The target was a tetratricopeptide repeat-containing protein with this sequence: MAQTKTVTTPTAKRSPRTLAGSLSPVADEARVQALKLYEAALKLMQDGKYEQAHTAFNSMLATAPPELGHSIRMYVNACVQQVAKGKTTFQSHEERYDYAISLLNNGHYADAREEFKAILHENDSADYAFYGLAVLSSMTGESHSCLEHLTEAIRLNAKNRIQARSDSDFQDMADDPRFTELLYPEA

The starting design was a 68-residue minibinder with this sequence: SAEAEYHRLLRLIGSQERYIREQKEEAAHHMALYSGDSPEFRESVRAFLAQLIRDAEEELRELERQLQ

Backbone model:
């Protein structure tokens, strides 16, 4: 006989009936609490409070049940995109650079590239934007572009050569003799 | 240059298409698994996510228009 007599009218605790046999009082309580936090963060998004929603979703990542992890990461990205739409006028190129780095670190390479290029459109001497494009090019396997952008970053600010020597973001370039010559011209 | 702008638009279009697909998958997943007890809350979230997707689709259409 399947588990049920007629289902009583549902009022309490309407968790989906999944994963039969895995419900313990502690695990079930933790899942219910996670769903409450998840729903609260979604309500913040509904109210247009994307910065607060972003903070709420990020705080959940370490403790959320695995089945929510993908969804939470997707909503974090949506919050970032909505905040970006509301902040299309950055207060400085440094602020725009920080955002571009965030995009890069989250794997949004095309968006990051556009933000770095936008900085250069307004300030063609922004060495840090060329550096960012070089890192991005290394991460996407575009070795020629990496060298071109890194050369320009170093020309504009020689400290970028020293930084690049120890920057693991260039690990895919380590075997390229052109990269070695650029960073170690005396060797 | 006009050629550089053309390739930028193609890249942005591809990125936007991927984002829209991912949000549609997430909206469907949410409706199946993560709604609270209240049918009203589930419907309000569904409507909200649908609006996010429509806005993203409108942005895609603008990018495509710029490509022409």
């Amino acid at each position: 006989m399947a588990q049920t007599k007629t289902v009583t009218t549902p009022t309490a605790k309407r968790s989906p009936r999944t994963l039969a046999g895995s419900l313990s009082p502690v695990a079930d309580e933790a899942r219910v609490q996670a769903l409450k936090l998840y729903e609260a963060a979604l309500k913040l998004m509904q109210d247009g409070k994307y910065e607060q929603a972003h903070t709420a979703f990020n705080s959940m990542l370490a403790t959320a049940p695995p089945e929510l992890g993908h969804s939470i990461r997707m909503y974090v990205n949506a919050c970032v995109q909505q905040v970006a739409k509301g902040k299309t006028t950055f207060q400085s190129h440094e602020e725009r650079y920080d955002y571009a780095i965030s995009l890069l670190n989250n794997g949004h390479y095309a968006d990051a590239r556009e933000e770095f290029k936008a900085i250069l459109h307004e300030n063609d001497s922004a060495d840090y934007a060329f550096y960012g494009l070089a890192v991005l090019s290394s991460m996407t396997g575009e070795s020629h572009s990496c060298l071109e952008h890194l050369t320009e970053a170093i020309r504009l600010n020689a400290k970028n050569r020293i930084q690049a020597r120890s920057d693991s973001d260039f690990q895919d370039m380590a075997d390229d003799p052109r990269f070695t010559e650029l960073l170690y011209p005396e060797a | 240059s006009a050629e550089a702008e053309y390739h930028r638009l193609l890249r942005l279009i591809g990125s936007q298409e991927r984002y829209i697909r991912e949000q549609k998958e997430e909206a469907a997943h949410h409706m199946a698994l993560y709604s609270g007890d209240s049918p009203e809350f589930r419907e309000s979230v569904r409507a909200f996510l649908a609006q996010l997707i429509r806005d993203a689709e409108e942005e895609l259409r603008e990018l495509e228009r710029q490509l022409q």

The site was a largely helical surface of the target, where Y38, M45, M74 and Y75 lay among polar and charged residues such as E39, Q46, S71, Q81 and K85. The binder met it with two helices and a connecting loop. From helix 1, E26 hydrogen-bonded to target S71, while loop residue Y34 rested against target Y38. Helix 2 contributed the nonpolar F41, F48, L49 and L52, a pairing of S44 with target Q46, and a salt bridge from E59 to target K85.

All structures and binding outcomes described here were computational estimates, and none was measured in an experiment. Each mutant was made from, and compared with, the best design up to that point, called the baseline.

## Mutant 1: Y34I and S44T

Combining Y34I in the loop with S44T in helix 2 was predicted to impair binding. Y34 had leaned on target Y38, and S44 had hydrogen-bonded to target Q46. Isoleucine lacks the aromatic ring, and threonine adds a methyl group beside the hydroxyl, so either replacement could have been responsible. The mutant could not be placed reliably on the target, leaving its contacts unknown.

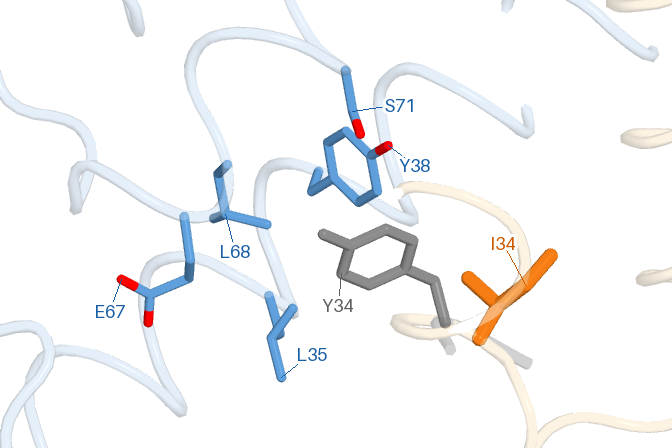
Y34I is shown near target L35, Y38, E67, L68 and S71, with the old side chain in gray, the new one in orange and target residues in blue. In every panel, a dashed line is a polar contact in that particular model; the text follows the consensus of the predictions, so the two can differ.

## Mutant 2: M31H

The loop replacement M31H outperformed the baseline in silico and was carried forward. Neither methionine nor the more polar histidine made a persistent contact with the target, so the interface offered no explanation for the gain.

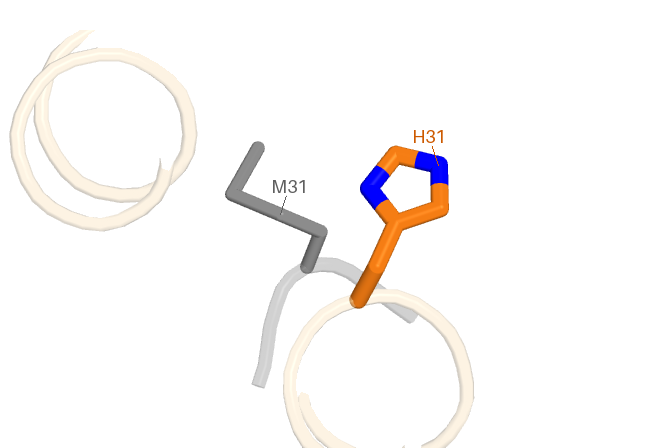
M31H is shown with no target residue near enough to be drawn.

## Mutant 3: S35P and D37M

Two loop replacements, S35P and D37M, gave a better predicted binder, and both joined the baseline. Position 35 had no lasting target contact before or after. D37 had none either, whereas M37 brushed target E39. Proline may have restrained the loop, or a neutral side chain may have been more comfortable beside that glutamate, but the two effects were not separated.

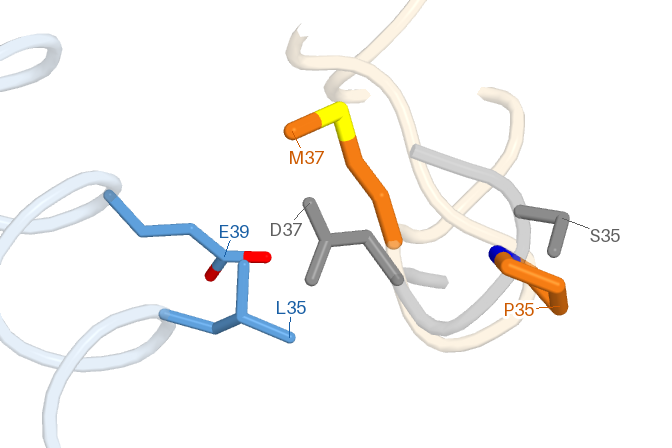
S35P and D37M are shown with target L35 and E39.

## Mutant 4: F41L

F41L, in helix 2, scored far below the baseline. The phenyl ring had lain against target E39, L42 and K43, where a leucine and the carbon stems of two charged residues offered nonpolar surface. With leucine at position 41, no dependable binding arrangement emerged. Hydrophobic character alone was apparently insufficient, and the ring's size or flat shape probably mattered.

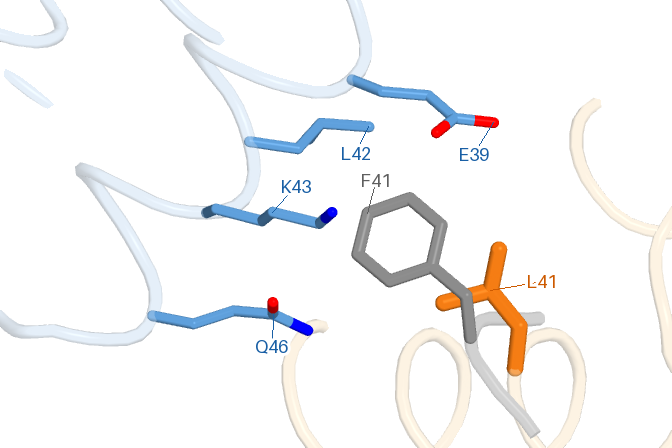
F41L, laid onto the earlier design's pose, is shown with target E39, L42, K43 and Q46.

## Mutant 5: V45S and L52T

The helix 2 pair V45S and L52T underperformed in silico. V45 had grazed target L42, Q46 and Y75, and serine reached only the first two. T52 gave up the light contacts of L52 with target M45 and Q82.

The binder also shifted. Its Q16 gained a hydrogen bond to target K85 and its E59 a salt bridge to target K87, but the hydrogen bonds from E26 to target Y75 and from S44 to target Q46 disappeared. The two small polar side chains may have seated helix 2 less well, although neither was tested alone.

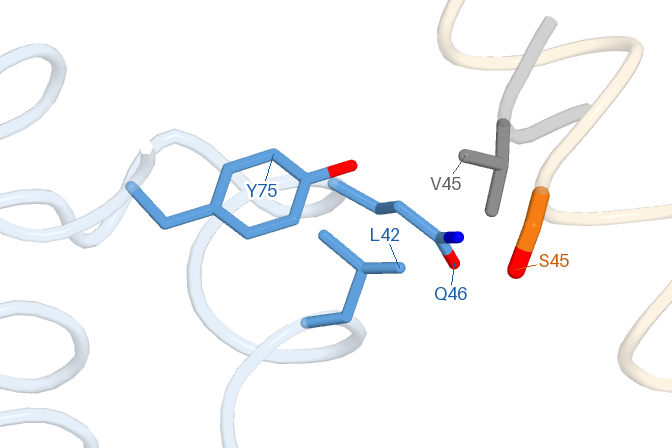
V45S is shown with target L42, Q46 and Y75.

## Mutant 6: S44N

S44N, also in helix 2, produced a poorer predicted binder. Serine had been hydrogen-bonded to target Q46, in part through the backbone, whereas asparagine made only glancing contact. The longer amide side chain presumably did not fit the same geometry. New packing of Y34 on target L68 and of M37 on target Y38 did not make up the difference.

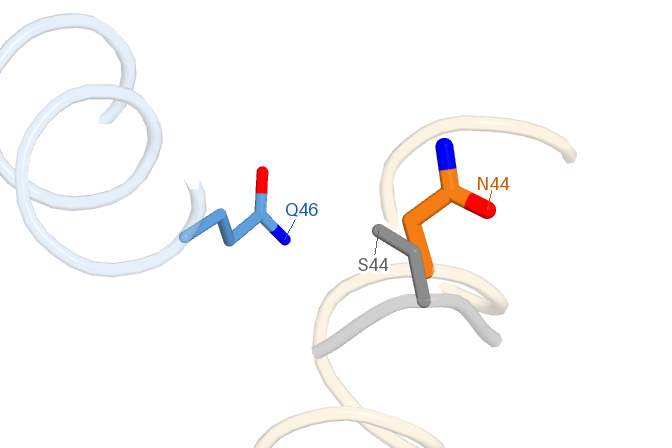
S44N is shown beside target Q46.

## Mutant 7: E26Y

The helix 1 replacement E26Y was predicted to impair binding severely. Glutamate had hydrogen-bonded to target S71 and Y75 while nestling against both and against target M74. The tyrosine mutant had no trustworthy placement. A bulky ring with a single hydroxyl was probably a poor substitute for a carboxylate that could accept hydrogen bonds from both partners.

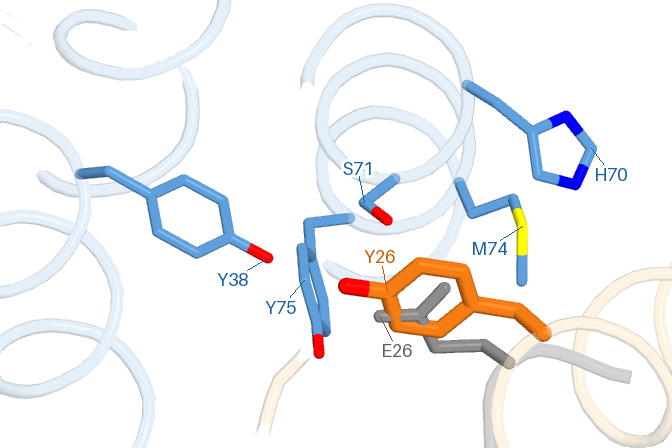
E26Y, laid onto the earlier design's pose, is shown with target Y38, H70, S71, M74 and Y75.

## Mutant 8: Q16I and E22D

With Q16I and E22D in helix 1, the design scored below the baseline. Isoleucine could not reproduce the hydrogen bond from Q16 to target Q81 and found no stable partner. D22 still lay against target M74, as E22 had. The lost bond was the more visible cost, though it was not isolated, and it came alongside a new hydrogen bond from Y19 to target Q82 and packing of M37 on target Y38.

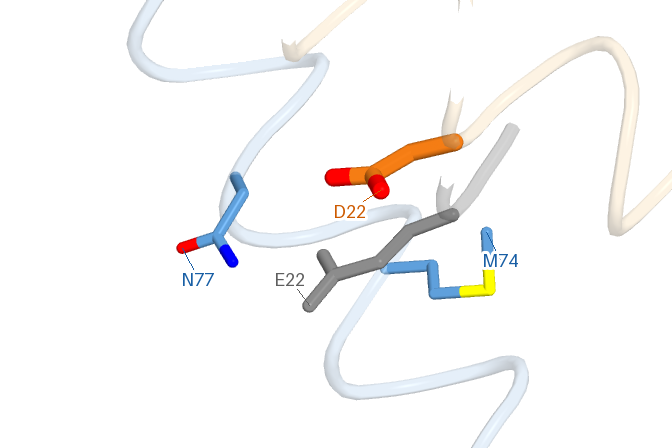
E22D is shown with target M74 and N77.

## Mutant 9: E26D

E26D underperformed the baseline in silico. Aspartate kept the charge and the hydrogen bond to target S71, but lost the bond to target Y75 and the packing against target M74 and Y75. Because it is one methylene shorter than glutamate, the result suggested that reach mattered here. Added contacts from Y34 to target L68 and from M37 to target Y38 did not compensate.

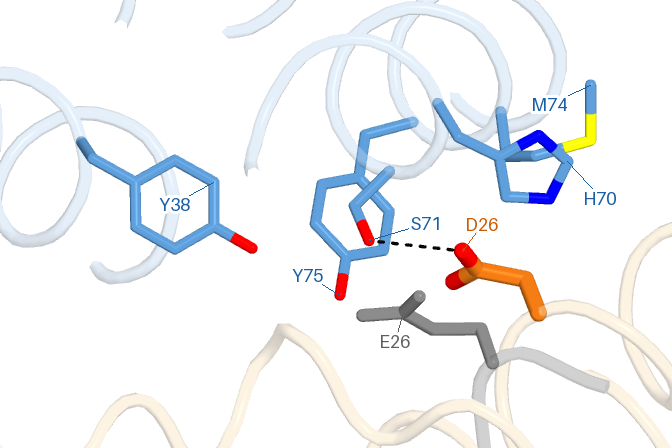
E26D is shown with target Y38, H70, S71, M74 and Y75.

## Mutant 10: V45D

V45D, in helix 2, was predicted to improve binding greatly and became part of the baseline. Where valine had only skimmed the surface, aspartate hydrogen-bonded to target Y38 and Y75, made a backbone hydrogen bond with that same Y75, and packed against target Y38 and L42. Tyrosine hydroxyls are good donors to a carboxylate, which probably explained why a charge suited this partly nonpolar patch.

The binder settled into a different pose. E26 gave up its hydrogen bonds to target S71 and Y75, along with its packing on the latter, and bonded to target H70 instead. Binder Q23 gained packing on target M74 and a hydrogen bond to target N77, so the benefit may have been spread over both helices.

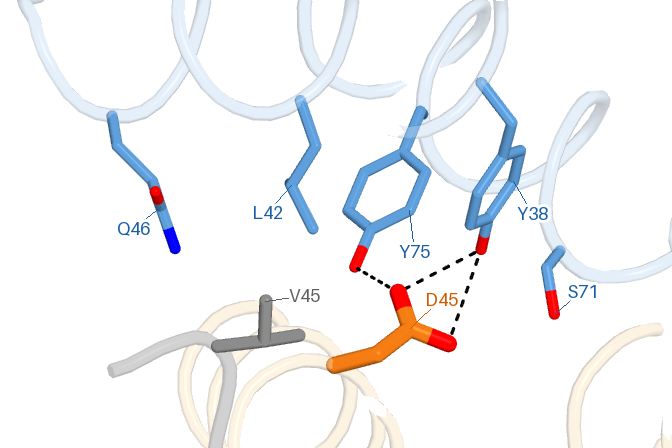
V45D is shown with target Y38, L42, Q46, S71 and Y75.

## Mutant 11: L33H and D45F

L33H in the loop and D45F in helix 2 together made a far poorer predicted binder. H33 lost only a faint contact with target E67. F45 packed against target L42, M45, Q46 and Y75, but the hydrogen bonds to the two tyrosines were gone. The binder moved, E26 returned from target H70 and R73 to target S71, and Q23 lost its bond to target N77. Extra nonpolar contact seemed unable to replace the aspartate's polar network, although L33H may have contributed.

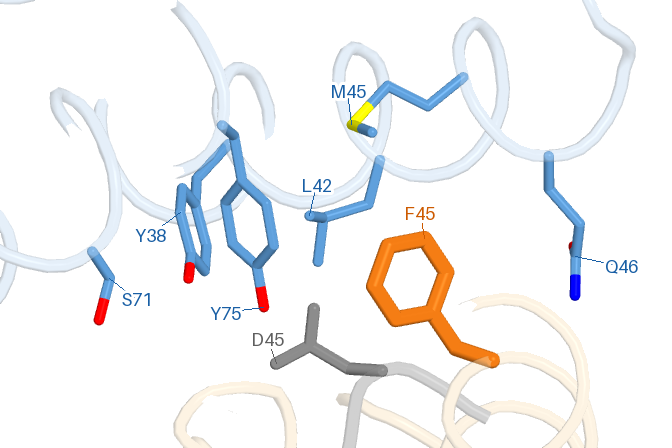
D45F is shown with target Y38, L42, M45, Q46, S71 and Y75.

## Mutant 12: A32L and F41L

The mutant carrying A32L and F41L scored below the baseline. In the loop, A32 had sat against target E67, and the larger leucine failed to hold that contact. F41 had covered target Y38, E39 and L42, of which L41 retained only E39. This agreed with the earlier preference for phenylalanine, though the cost could not be divided between the replacements.

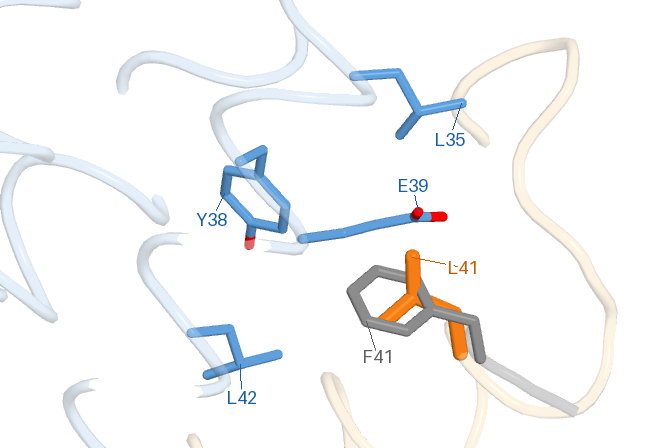
F41L is shown with target L35, Y38, E39 and L42.

## Mutant 13: M37K

In the loop, M37K was predicted to impair binding. Lysine preserved the packing on target L35 and added a salt bridge to target E39. Elsewhere, however, D45 lost its backbone hydrogen bond with target Y75, and F48 lost contact with target M45. Salt bridges often yield little once both charges have shed water, and this one may have been worth less than the contacts lost along helix 2.

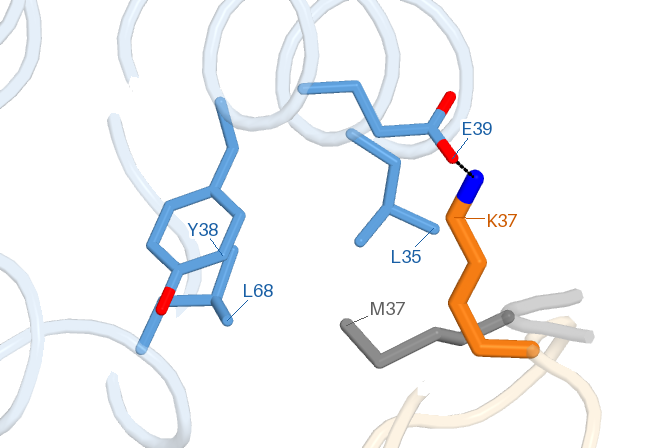
M37K is shown with target L35, Y38, E39 and L68.

## Mutant 14: L33D

L33D scored about level with the baseline and was not adopted. Leucine and aspartate each made only marginal contact with target E67. That such different side chains fared alike suggested that this loop position contributed little to recognition.

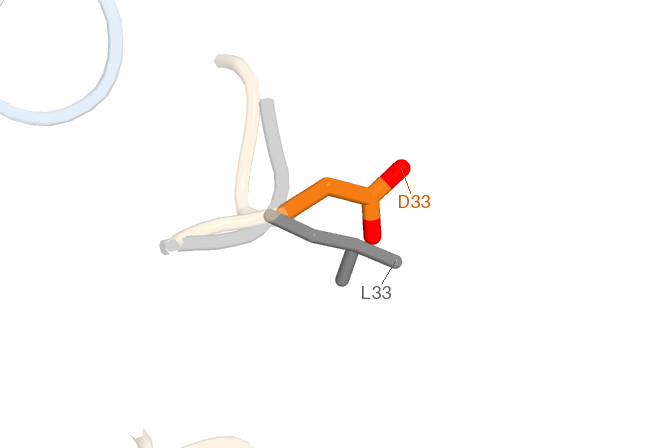
L33D is shown with no target residue close enough to be drawn.

## Mutant 15: E26K and L49F

E26K in helix 1, paired with L49F in helix 2, underperformed by a wide margin in silico. E26 had hydrogen-bonded to target H70, formed a salt bridge with target R73 and packed against target R73 and M74. Lysine kept none of this and may have been repelled by the arginine. L49 had fitted against target S71, M74 and Y75, whereas the bulkier F49 merely grazed Y75. The pose changed, and binder Q23, A27 and L52 lost contacts too. Either replacement could have driven the disruption.

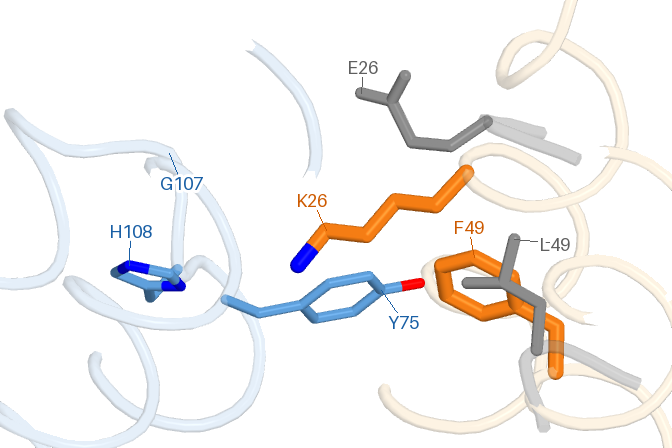
E26K and L49F are shown with target Y75, G107 and H108, with the old binder laid onto the new pose.

## Mutant 16: Y19H and E26L

The helix 1 replacements Y19H and E26L gave a much poorer predicted binder. Y19 had spanned target N77, A78 and Q81, but the smaller histidine reached only Q81. L26 lay against target S71 and M74, with no means of bonding to target H70 or R73. As the binder shifted, Q23 lost its hydrogen bonds to target N77 and the M74 backbone, and A27 left target M74, although M37 gained contact with target Y38. Helix 1 appeared to have loosened through one or both replacements.

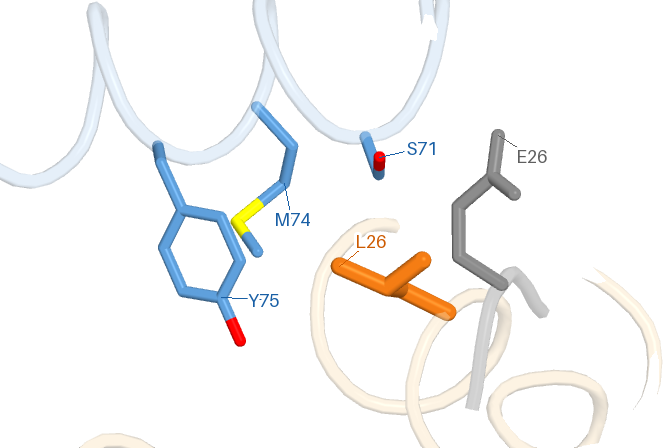
E26L is shown with target S71, M74 and Y75, with the old binder laid onto the new pose.

## Mutant 17: E26S

E26S scored below the baseline. Serine still touched target M74, but lacked the hydrogen bond to target H70 and the salt bridge to target R73. As a single replacement, it indicated that a small polar group could not stand in for glutamate's combination of length and charge.

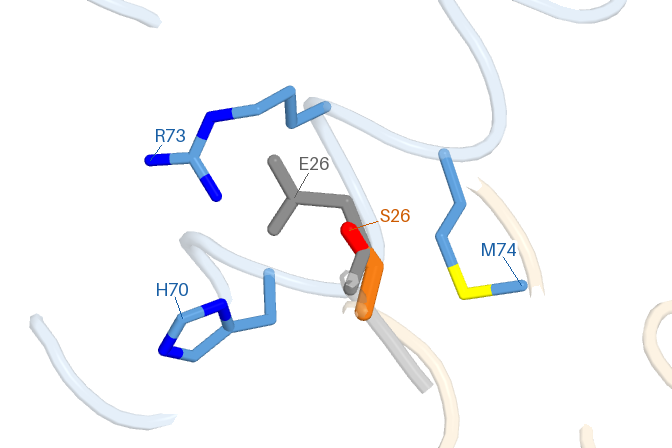
E26S is shown with target H70, R73 and M74.

## The resulting design

Mutant 10, carrying M31H, S35P, D37M and V45D, was the best design overall and a far better predicted binder than the start. Its sequence was: SAEAEYHRLLRLIGSQERYIREQKEEAAHHHALYPGMSPEFRESDRAFLAQLIRDAEEELRELERQLQ

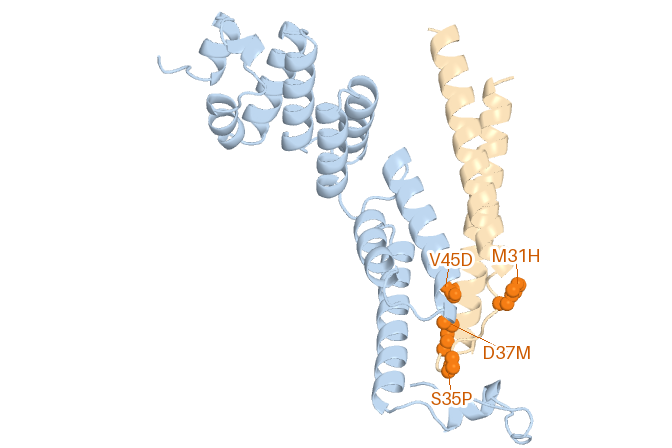
The whole final complex is shown with the target in pale blue, the binder in pale orange and the side chains that differ from the start as orange spheres.

## What the target wanted from a binder

The predictions favored two well-placed carboxylates on the binder: an aspartate at 45 to engage target Y38 and Y75, and a glutamate at 26 to reach target H70 and R73. Every mutant that replaced E26 scored lower, whether the new side chain was shorter, aromatic, aliphatic or positive.

Around these, the predictions favored closely fitted packing, most clearly from phenylalanine at 41 against target Y38, E39 and L42. Binder F48, L49 and L52 covered the patch around target M45, M74 and Y75, while Y19 and Y34 added aromatic contacts on either side. Polar links from binder Q16, Q23 and E59 to target Q81, N77 and K85, respectively, extended the interface. Apart from F41, these supporting positions were changed only in pairs or not at all, so their individual needs were less certain.

In the loop, the favored design carried H31, P35 and M37, and position 33 accepted leucine or aspartate. The changes to avoid were removing either key carboxylate, trimming F41 to leucine, and gaining a new contact, such as the salt bridge from K37, at the expense of those along the helices.